# A helical minibinder against a Paracoccaceae secreted protein

The starting design was a 65-residue minibinder that laid two helices against its target, a secreted protein from Paracoccaceae. All structures and outcomes here were computed, with no measured affinities behind them.

Target sequence: MRIAALIALVASPALGADDRPLSAEAFAALTTGRTITYSSGGIYYGTEQYLPGRRVIWTFGDYCQEGRWDARDDMICFTYEDDEAPSCWIFRRRADGLAAWDDDDPEGEPLVSTYQSRAPMACGPEVGV

Starting design: QPPKPGRSEERKELRAEFKAAYREARELKKSNPSDPSEEQVEEAQQALEEARQRLRQFLREARQR

Backbone model:
């Protein structure tokens, strides 16, 4: 009579998903001092420089605007100029960067970071040739 | 100098137009098998670039209050 040791490998489920939204502290640690480009499906969305003190400089292309971010619930919310309504995003870490879901489209495809550097952002025709 | 309410609403509208055009361009590019025409993809990409340029121009002019 053989007792096969069925090792009940409970392959459970630490669920692969400590995929929680980034906290304010984690987001700051991953971003401050970097300039990060975001895209989805290979289509450029915009570029954001992250400065100390939760300040940012953002561009949709070649003209920049200044702003700041704060955490709200599980989101990172950006406000640009004094009168801008906040733009809130759920950020998650990925193996090779960041993913960001727009709160206005939380079930849609995220933006992903496609490039980053420590160089300041080159802003607009005012600064370039 | 405090922003004016009309400028804030215009910025919000232009940003929403950019986001909508961006989503359309991404969806056509991502979900297009060979059947959807390259023309549809190109038209969505052009609409995205036009919305981006309108938003960019607005931001430039708003800075020069």

On the binder's first helix, Phe18 and Tyr22 covered a hydrophobic patch formed by target Ile43, Tyr45, Phe60 and Leu111, while binder Lys19, Arg23 and Lys30 formed salt bridges. On the second helix, Arg52 hydrogen-bonded to the target's backbone, and later residues lay along target Phe60, Asp62 and Tyr63. Each trial modified the parent sequence, meaning the best design so far.

## Trial 1: R26V

Binder Arg26 touched target Ser40 and Glu109, hydrogen-bonding to the latter's backbone. With R26V, the binder was predicted to bind more tightly, and the substitution was kept. Val26 lost the hydrogen bond but retained both neighbours and added target Ile43, suggesting that a compact hydrophobic side chain suited this spot.

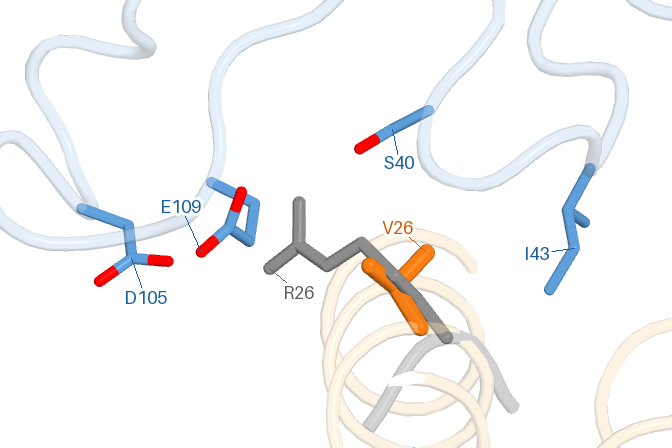
R26V (old side chain gray, new orange) beside target Ser40, Ile43 and Glu109 (blue). These views use one predicted model apiece and draw its polar contacts as dashes; the description keeps to bonds found in a majority of the models.

## Trial 2: L59K

Binder Leu59 rested against target Tyr63 and Gln65. L59K was computed to be unfavorable and was dropped. Lys59 kept only target Tyr63, and binder Arg52 lost a backbone hydrogen bond. A charged group probably fitted poorly on this aromatic surface.

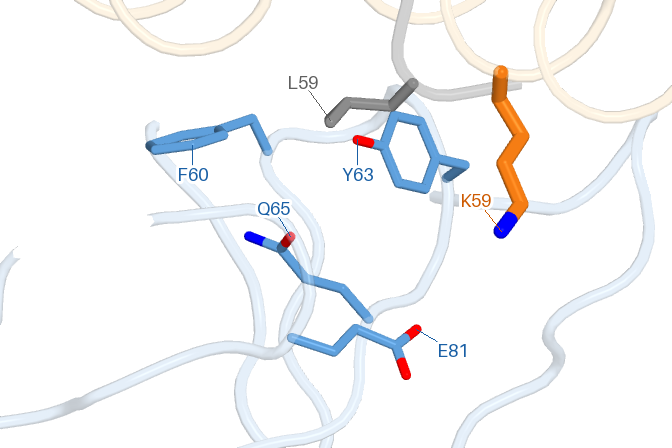
L59K near target Phe60, Tyr63 and Gln65.

## Trial 3: R23Y, K30M, R52A

Binder Arg23 and Lys30 paired with target Asp105 and Glu109, respectively; binder Arg52 hydrogen-bonded to the backbone of target Tyr44, Tyr45 and Phe60. In the model, this variant performed far worse than the parent sequence. It could not be placed reliably, plausibly because three polar anchors disappeared together.

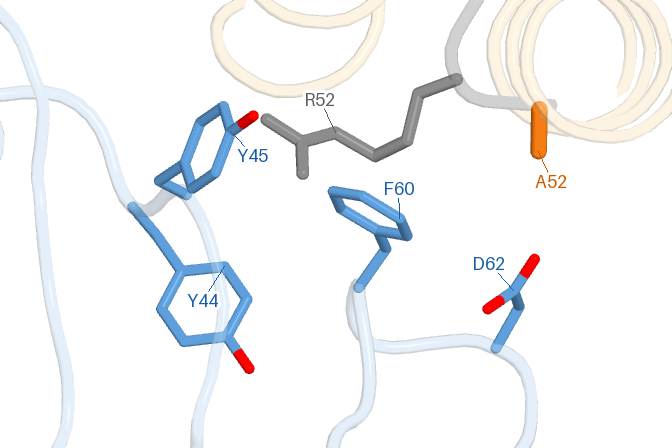
R52A with target Tyr44, Tyr45 and Phe60.

## Trial 4: Y22W, V26F, R56V

Binder Tyr22 and Val26 shared target Ser40 and Ile43, while binder Arg56 paired with target Asp62. Our model estimated that these substitutions greatly diminished binding. Trp22 stayed on the patch, but Phe26 lost target Ile43, Val56 moved to target Tyr63, and the salt bridges from binder positions 30 and 56 vanished. Two enlarged neighbours may have crowded each other.

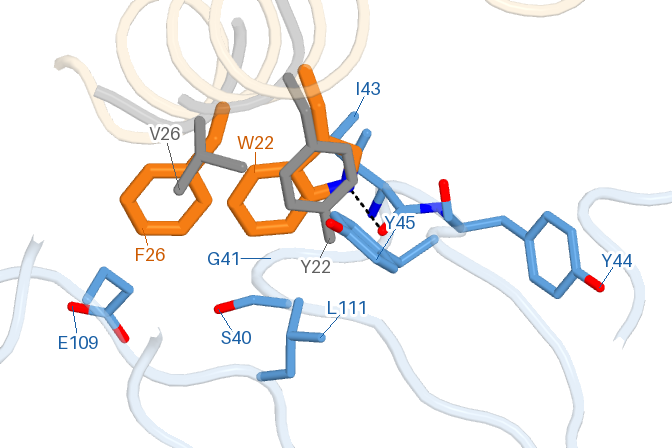
Y22W and V26F among target Ser40, Ile43, Tyr45 and Glu109.

## Trial 5: Y22L

Binder Tyr22 covered the hydrophobic patch and hydrogen-bonded to the backbone of target Ser40 and Ile43. The model output for Y22L was severely impaired binding. Leu22 lost those bonds and no longer reached target Tyr44 or Leu111, so hydrophobicity alone seemed insufficient here.

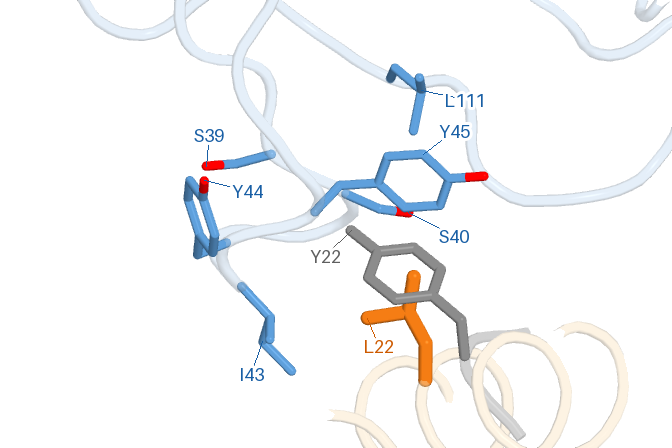
Y22L with target Ile43, Tyr44, Tyr45 and Leu111.

## Trial 6: Y22F, R23N, R56Y

Binder Tyr22 bonded to the target's backbone, while binder Arg23 and Arg56 paired with target Asp105 and Asp62. In the prediction, this mutant looked like a large step backward. Phe22 preserved the packing without the hydrogen bonds, Asn23 made no lasting contact, and Tyr56 lay against target Asp62 and Tyr63. Any of the lost polar interactions could have mattered.

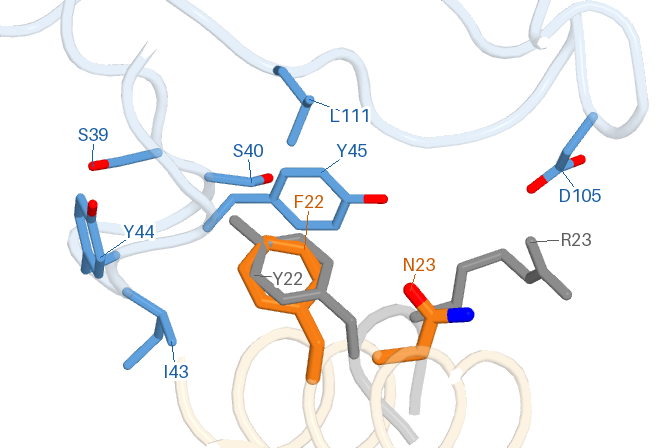
Y22F and R23N near target Ser40, Ile43, Tyr45 and Asp105.

## Trial 7: R15K, R56N, R63K

Binder Arg15 and Arg56 formed salt bridges with target Asp83 and Asp62, and binder Arg63 leaned on target Tyr63. With these substitutions, the binder was predicted to bind more tightly, and all three were carried forward. Lys15 grazed target Phe60, while Asn56 and Lys63 kept their packing partners. Binder Arg60 took over the bridge to target Asp62, perhaps compensating, but the contacts did not clearly explain the gain.

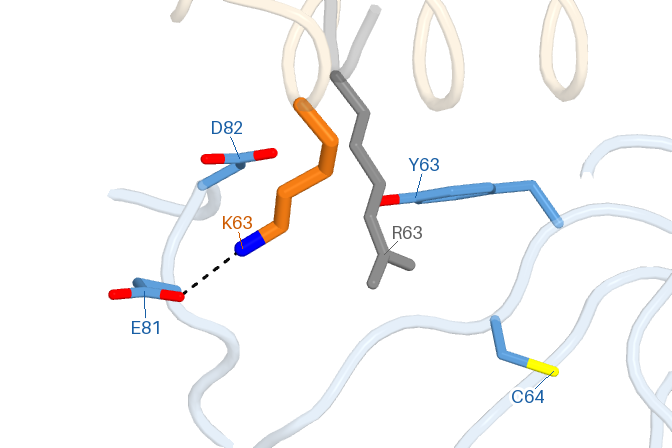
R63K beside target Tyr63 and Cys64.

## Trial 8: F18M, V26M, K63F

Binder Phe18 touched target Tyr45 and Phe60, binder Val26 touched target Ser40, Ile43 and Glu109, and binder Lys63 met target Tyr63. The combination was computed to be unfavorable. Met18 kept both partners, Met26 traded target Glu109 for Gly41, and Phe63 added target Asp82. Losing ring-to-ring packing at binder position 18 was one possible cause.

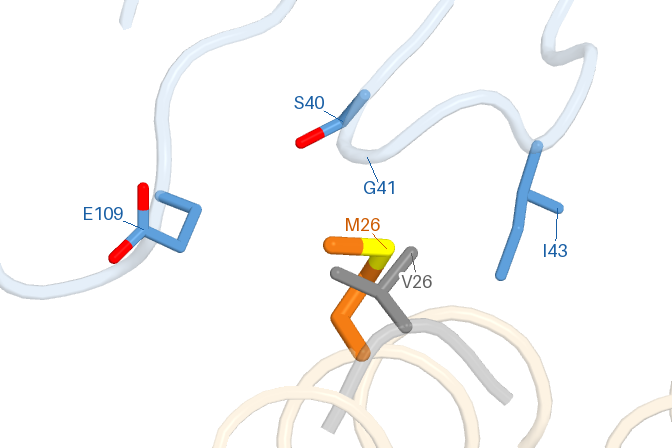
V26M with target Ser40, Gly41, Ile43 and Glu109.

## Trial 9: Y22F, Q45R, L59M

Binder Tyr22 occupied the hydrophobic patch, binder Gln45 brushed target Ile43, and binder Leu59 met target Phe60, Tyr63 and Gln65. In the model, this variant performed better than the parent sequence and replaced it. Phe22 held most of the patch, Arg45 had no stable partner, and Met59 touched target Phe60 and Gln65. No single substitution could be credited, but the tyrosine hydroxyl appeared dispensable, shifting suspicion in trial 6 toward R23N or R56Y.

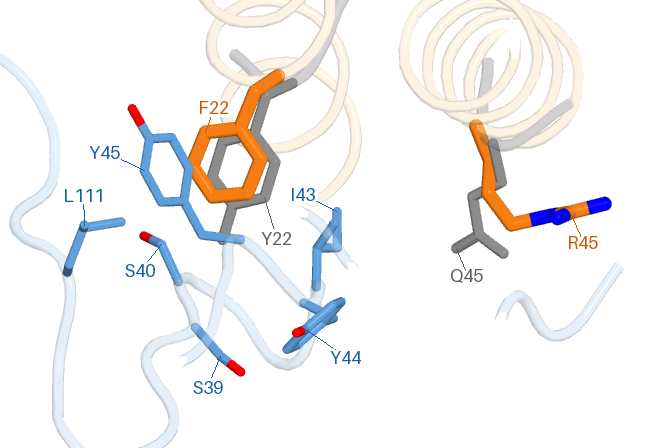
Y22F and Q45R with target Ser40, Ile43, Tyr45 and Leu111.

## Trial 10: P2L, S31A, Q40E

Binder Pro2, in a loop, and the helical Ser31 and Gln40 had no lasting target contacts. Our model estimated that the substitutions left binding about unchanged, and they were not kept. The new residues also stayed off the target, which probably explained the tie.

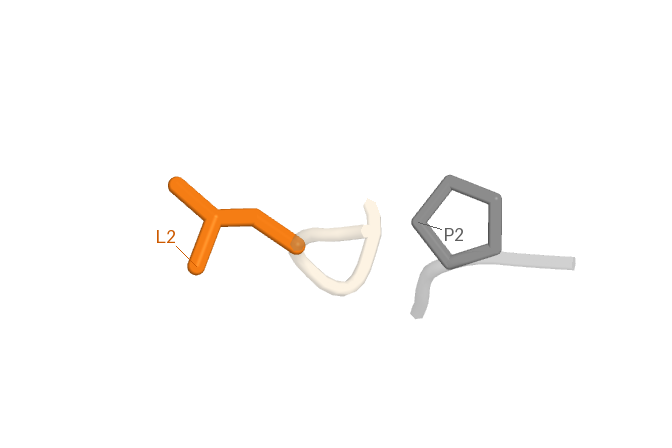
P2L, with the old binder overlaid on the new pose and no target residue close enough to draw.

## Trial 11: K15S, R23W, L55G

Binder Lys15 paired with target Glu84, and binder Arg23 with target Asp102 and Asp105; binder Lys15 and Leu55 also touched target Phe60. The model output was severely impaired binding. No dependable pose emerged. Lost charge pairs and a helix-weakening glycine were both plausible causes.

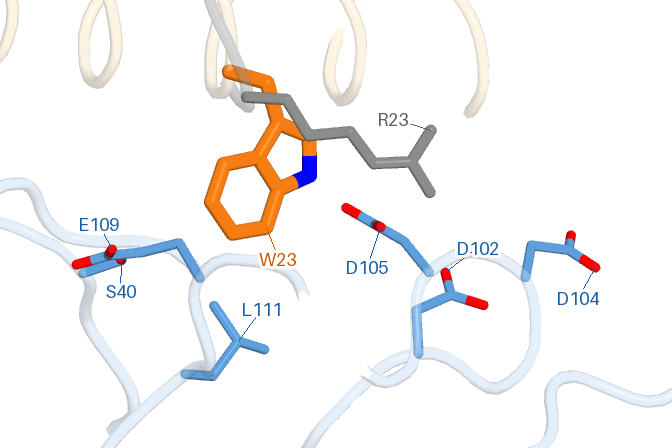
R23W near target Asp102, Asp104 and Asp105.

## Trial 12: F22I, K29V, N56M

Binder Phe22 covered the patch, binder Lys29 hydrogen-bonded to the backbone of target Gly41, and binder Asn56 touched target Asp62. As modelled, this mutant looked like a major setback. The binder shifted: Ile22 missed target Leu111, Val29 disengaged, and Met56 met target Phe60 and Gly61. The resemblance to Y22L suggested that the missing ring contributed.

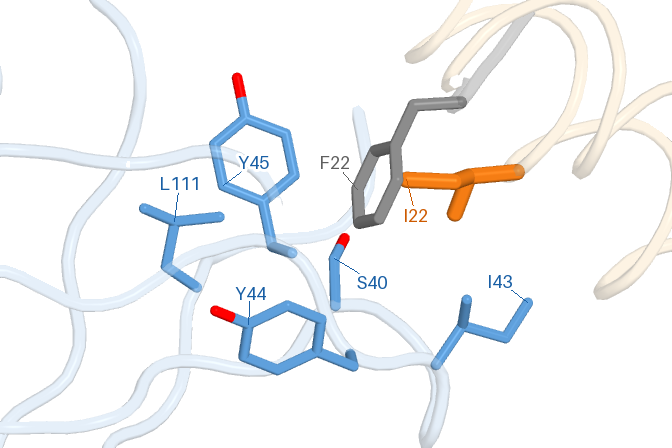
F22I among target Ser40, Ile43, Tyr45 and Leu111.

## Trial 13: A25L, M59L, Q64A

Binder Ala25 and Gln64 skimmed target Ile43 and Tyr63, respectively, and binder Met59 rested on target Phe60 and Gln65. With these substitutions, the binder was predicted to bind about as tightly, so the parent sequence stood. Leu25 settled against target Ile43, Leu59 added target Tyr63, and Ala64 sat free. The extra packing apparently offered little.

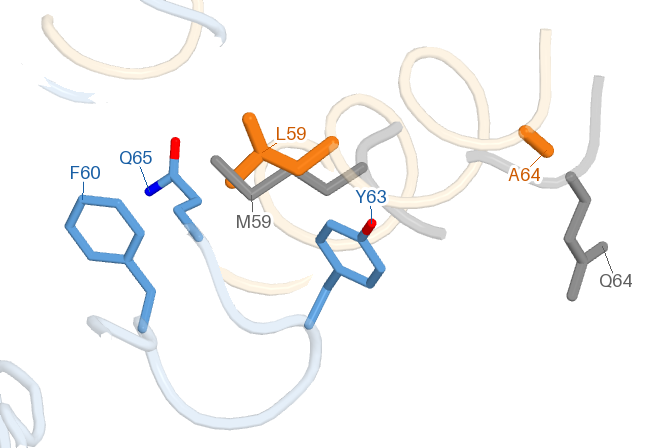
M59L and Q64A with target Phe60, Tyr63 and Gln65.

## Trial 14: K19F, E49L, L55Q

Binder Lys19 bridged target Asp102 and Asp104, binder Glu49 had no regular partner, and binder Leu55 touched target Phe60. The set was computed to be strongly unfavorable. The model found no convincing placement, perhaps because a nonpolar ring would face acids while a polar amide faced an aromatic.

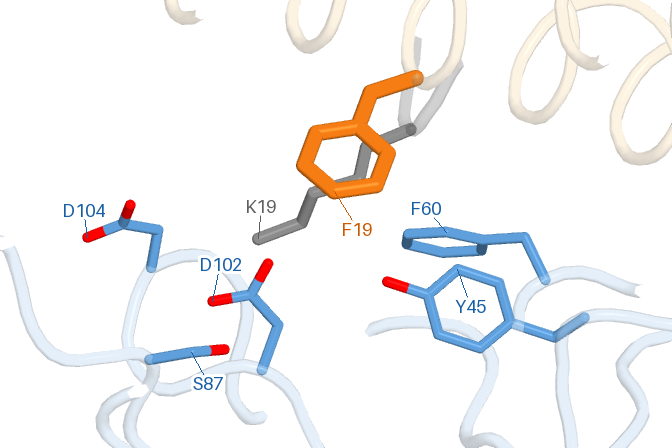
K19F near target Tyr45, Asp102 and Asp104.

## Trial 15: R7Q, E27S, N56Q

Binder Arg7 and Glu27 lacked persistent contacts, while binder Asn56 rested on target Asp62. In the model, this variant performed on par with the parent sequence and was set aside. Gln56 hydrogen-bonded along the backbone of target Gly61, Asp62 and Tyr63, possibly just replacing bonds to water.

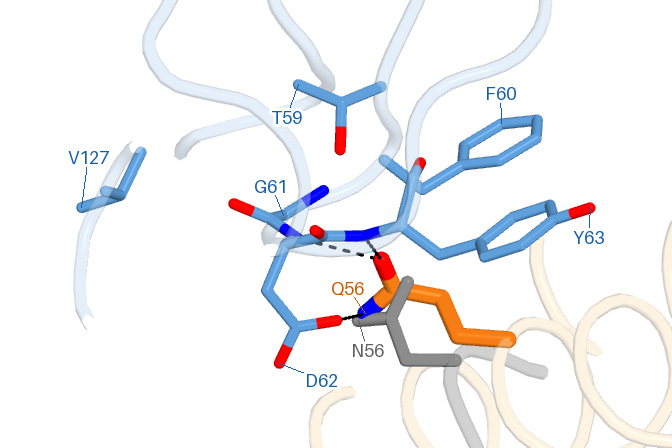
N56Q beside target Phe60, Gly61, Asp62 and Tyr63.

## Trial 16: R11Y, K19A, L48F

Binder Arg11 paired with target Asp83 and Glu84, and binder Lys19 with target Asp102 and Asp104; binder Leu48 grazed target Ile43. Our model estimated that these substitutions sharply diminished binding. Tyr11 hydrogen-bonded to target Gln65, Ala19 lost contact, and Phe48 pressed against target Ile43. The new contacts probably could not offset the lost salt bridges.

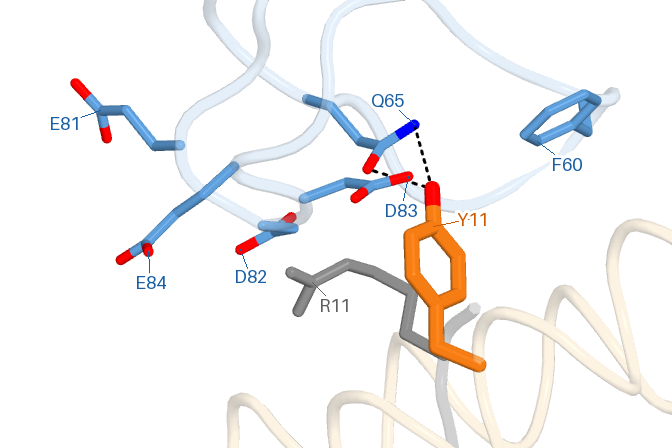
R11Y with target Gln65, Asp83 and Glu84.

## Trial 17: V26R, N56M, Q64A

Binder Val26 touched target Ser40, Ile43 and Glu109, binder Asn56 met target Asp62, and binder Gln64 brushed target Tyr63. The model output was impaired binding. Arg26 gained polar bonds but left target Ile43, Met56 spread from target Phe60 to Tyr63, and Ala64 was unengaged. Though not isolated here, the reversal at binder position 26 agreed with trial 1.

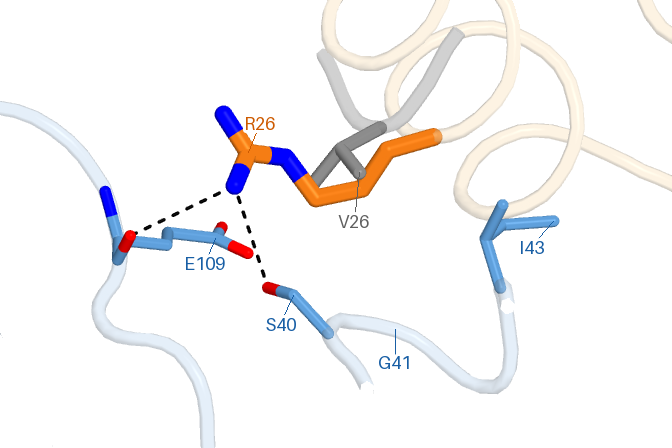
V26R beside target Ser40, Ile43 and Glu109.

## Trial 18: K30L

Binder Lys30 formed a salt bridge with target Glu109. In the prediction, K30L looked like a step backward. Leu30 touched target Gly41 and Glu109 but could not pair with the acid, suggesting that the charge mattered.

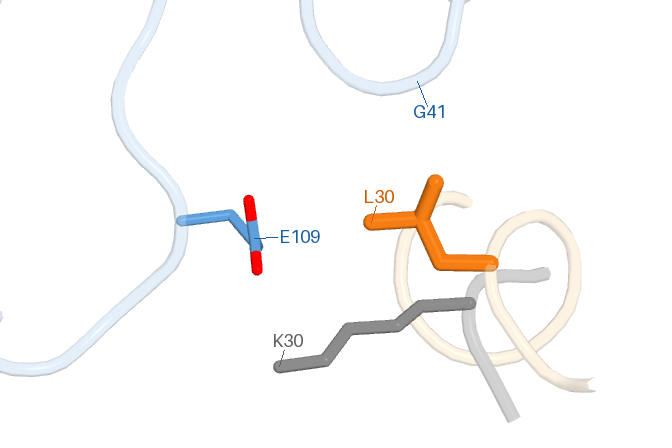
K30L with target Gly41 and Glu109.

## Trial 19: R11Q, R52Y, R60E

Binder Arg11 paired with target Asp83 and Glu84, binder Arg52 held the target's backbone, and binder Arg60 paired with target Asp62. With these substitutions, the binder was predicted to bind far less tightly. Gln11 and Glu60 made only packing contacts, and Tyr52 hydrogen-bonded to target Asp62 instead of the former backbone sites. Removing three arginines and adding an acid likely suited this acidic surface poorly.

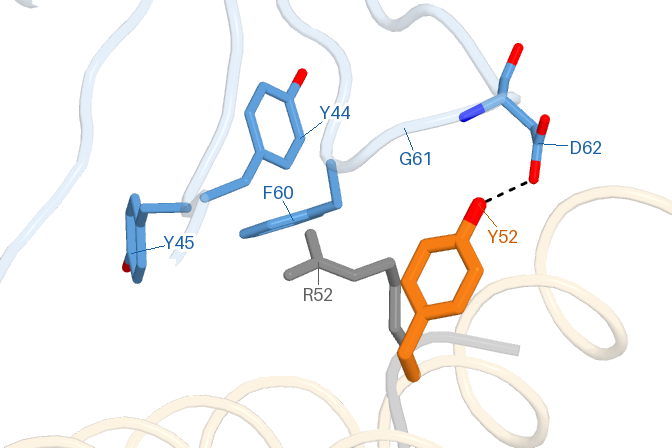
R52Y near target Tyr44, Tyr45, Phe60 and Asp62.

## The final design

The overall best came from trial 9 and was predicted to bind far better than the starting design. It carried R15K, Y22F, V26 from R26V, Q45R, R56N, L59M and R63K.

Final sequence: QPPKPGRSEERKELKAEFKAAFREAVELKKSNPSDPSEEQVEEARQALEEARQRLNQFMREAKQR

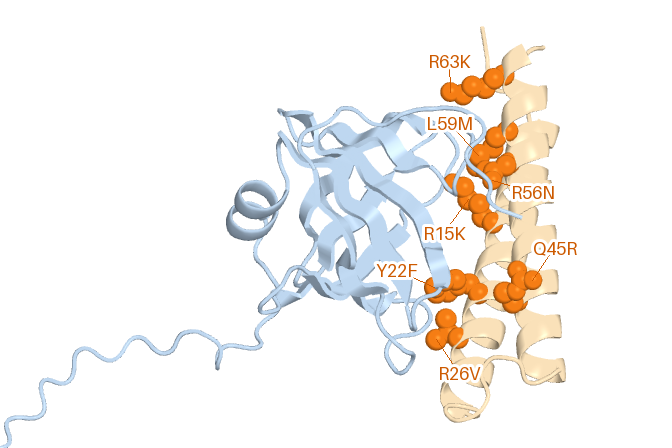
The final complex, with the target pale blue, the binder pale orange and side chains that differ from the start as orange spheres.

## What this target wanted from a binder

The predictions favored a hydrophobic centre bordered by positive charge. Binder position 22 did best with phenylalanine or tyrosine over target Ile43, Tyr45 and Leu111, with a compact valine nearby at binder position 26. Binder Phe18, Leu55 and methionine or leucine at 59 covered target Phe60.

Around that centre, the predictions favored lysine or arginine at binder positions 11, 15, 19, 23 and 30, facing the target's acids, with binder Lys29 and Arg52 bonding to its backbone. Of these, only Lys30 was tested alone. Binder position 56 accommodated asparagine or glutamine.

The predictions argued against an aliphatic residue at binder position 22, lysine at 59, and stripping charges from the border. Less certainly, they disfavored bulky residues at 26. Additional contacts did not by themselves improve predicted binding.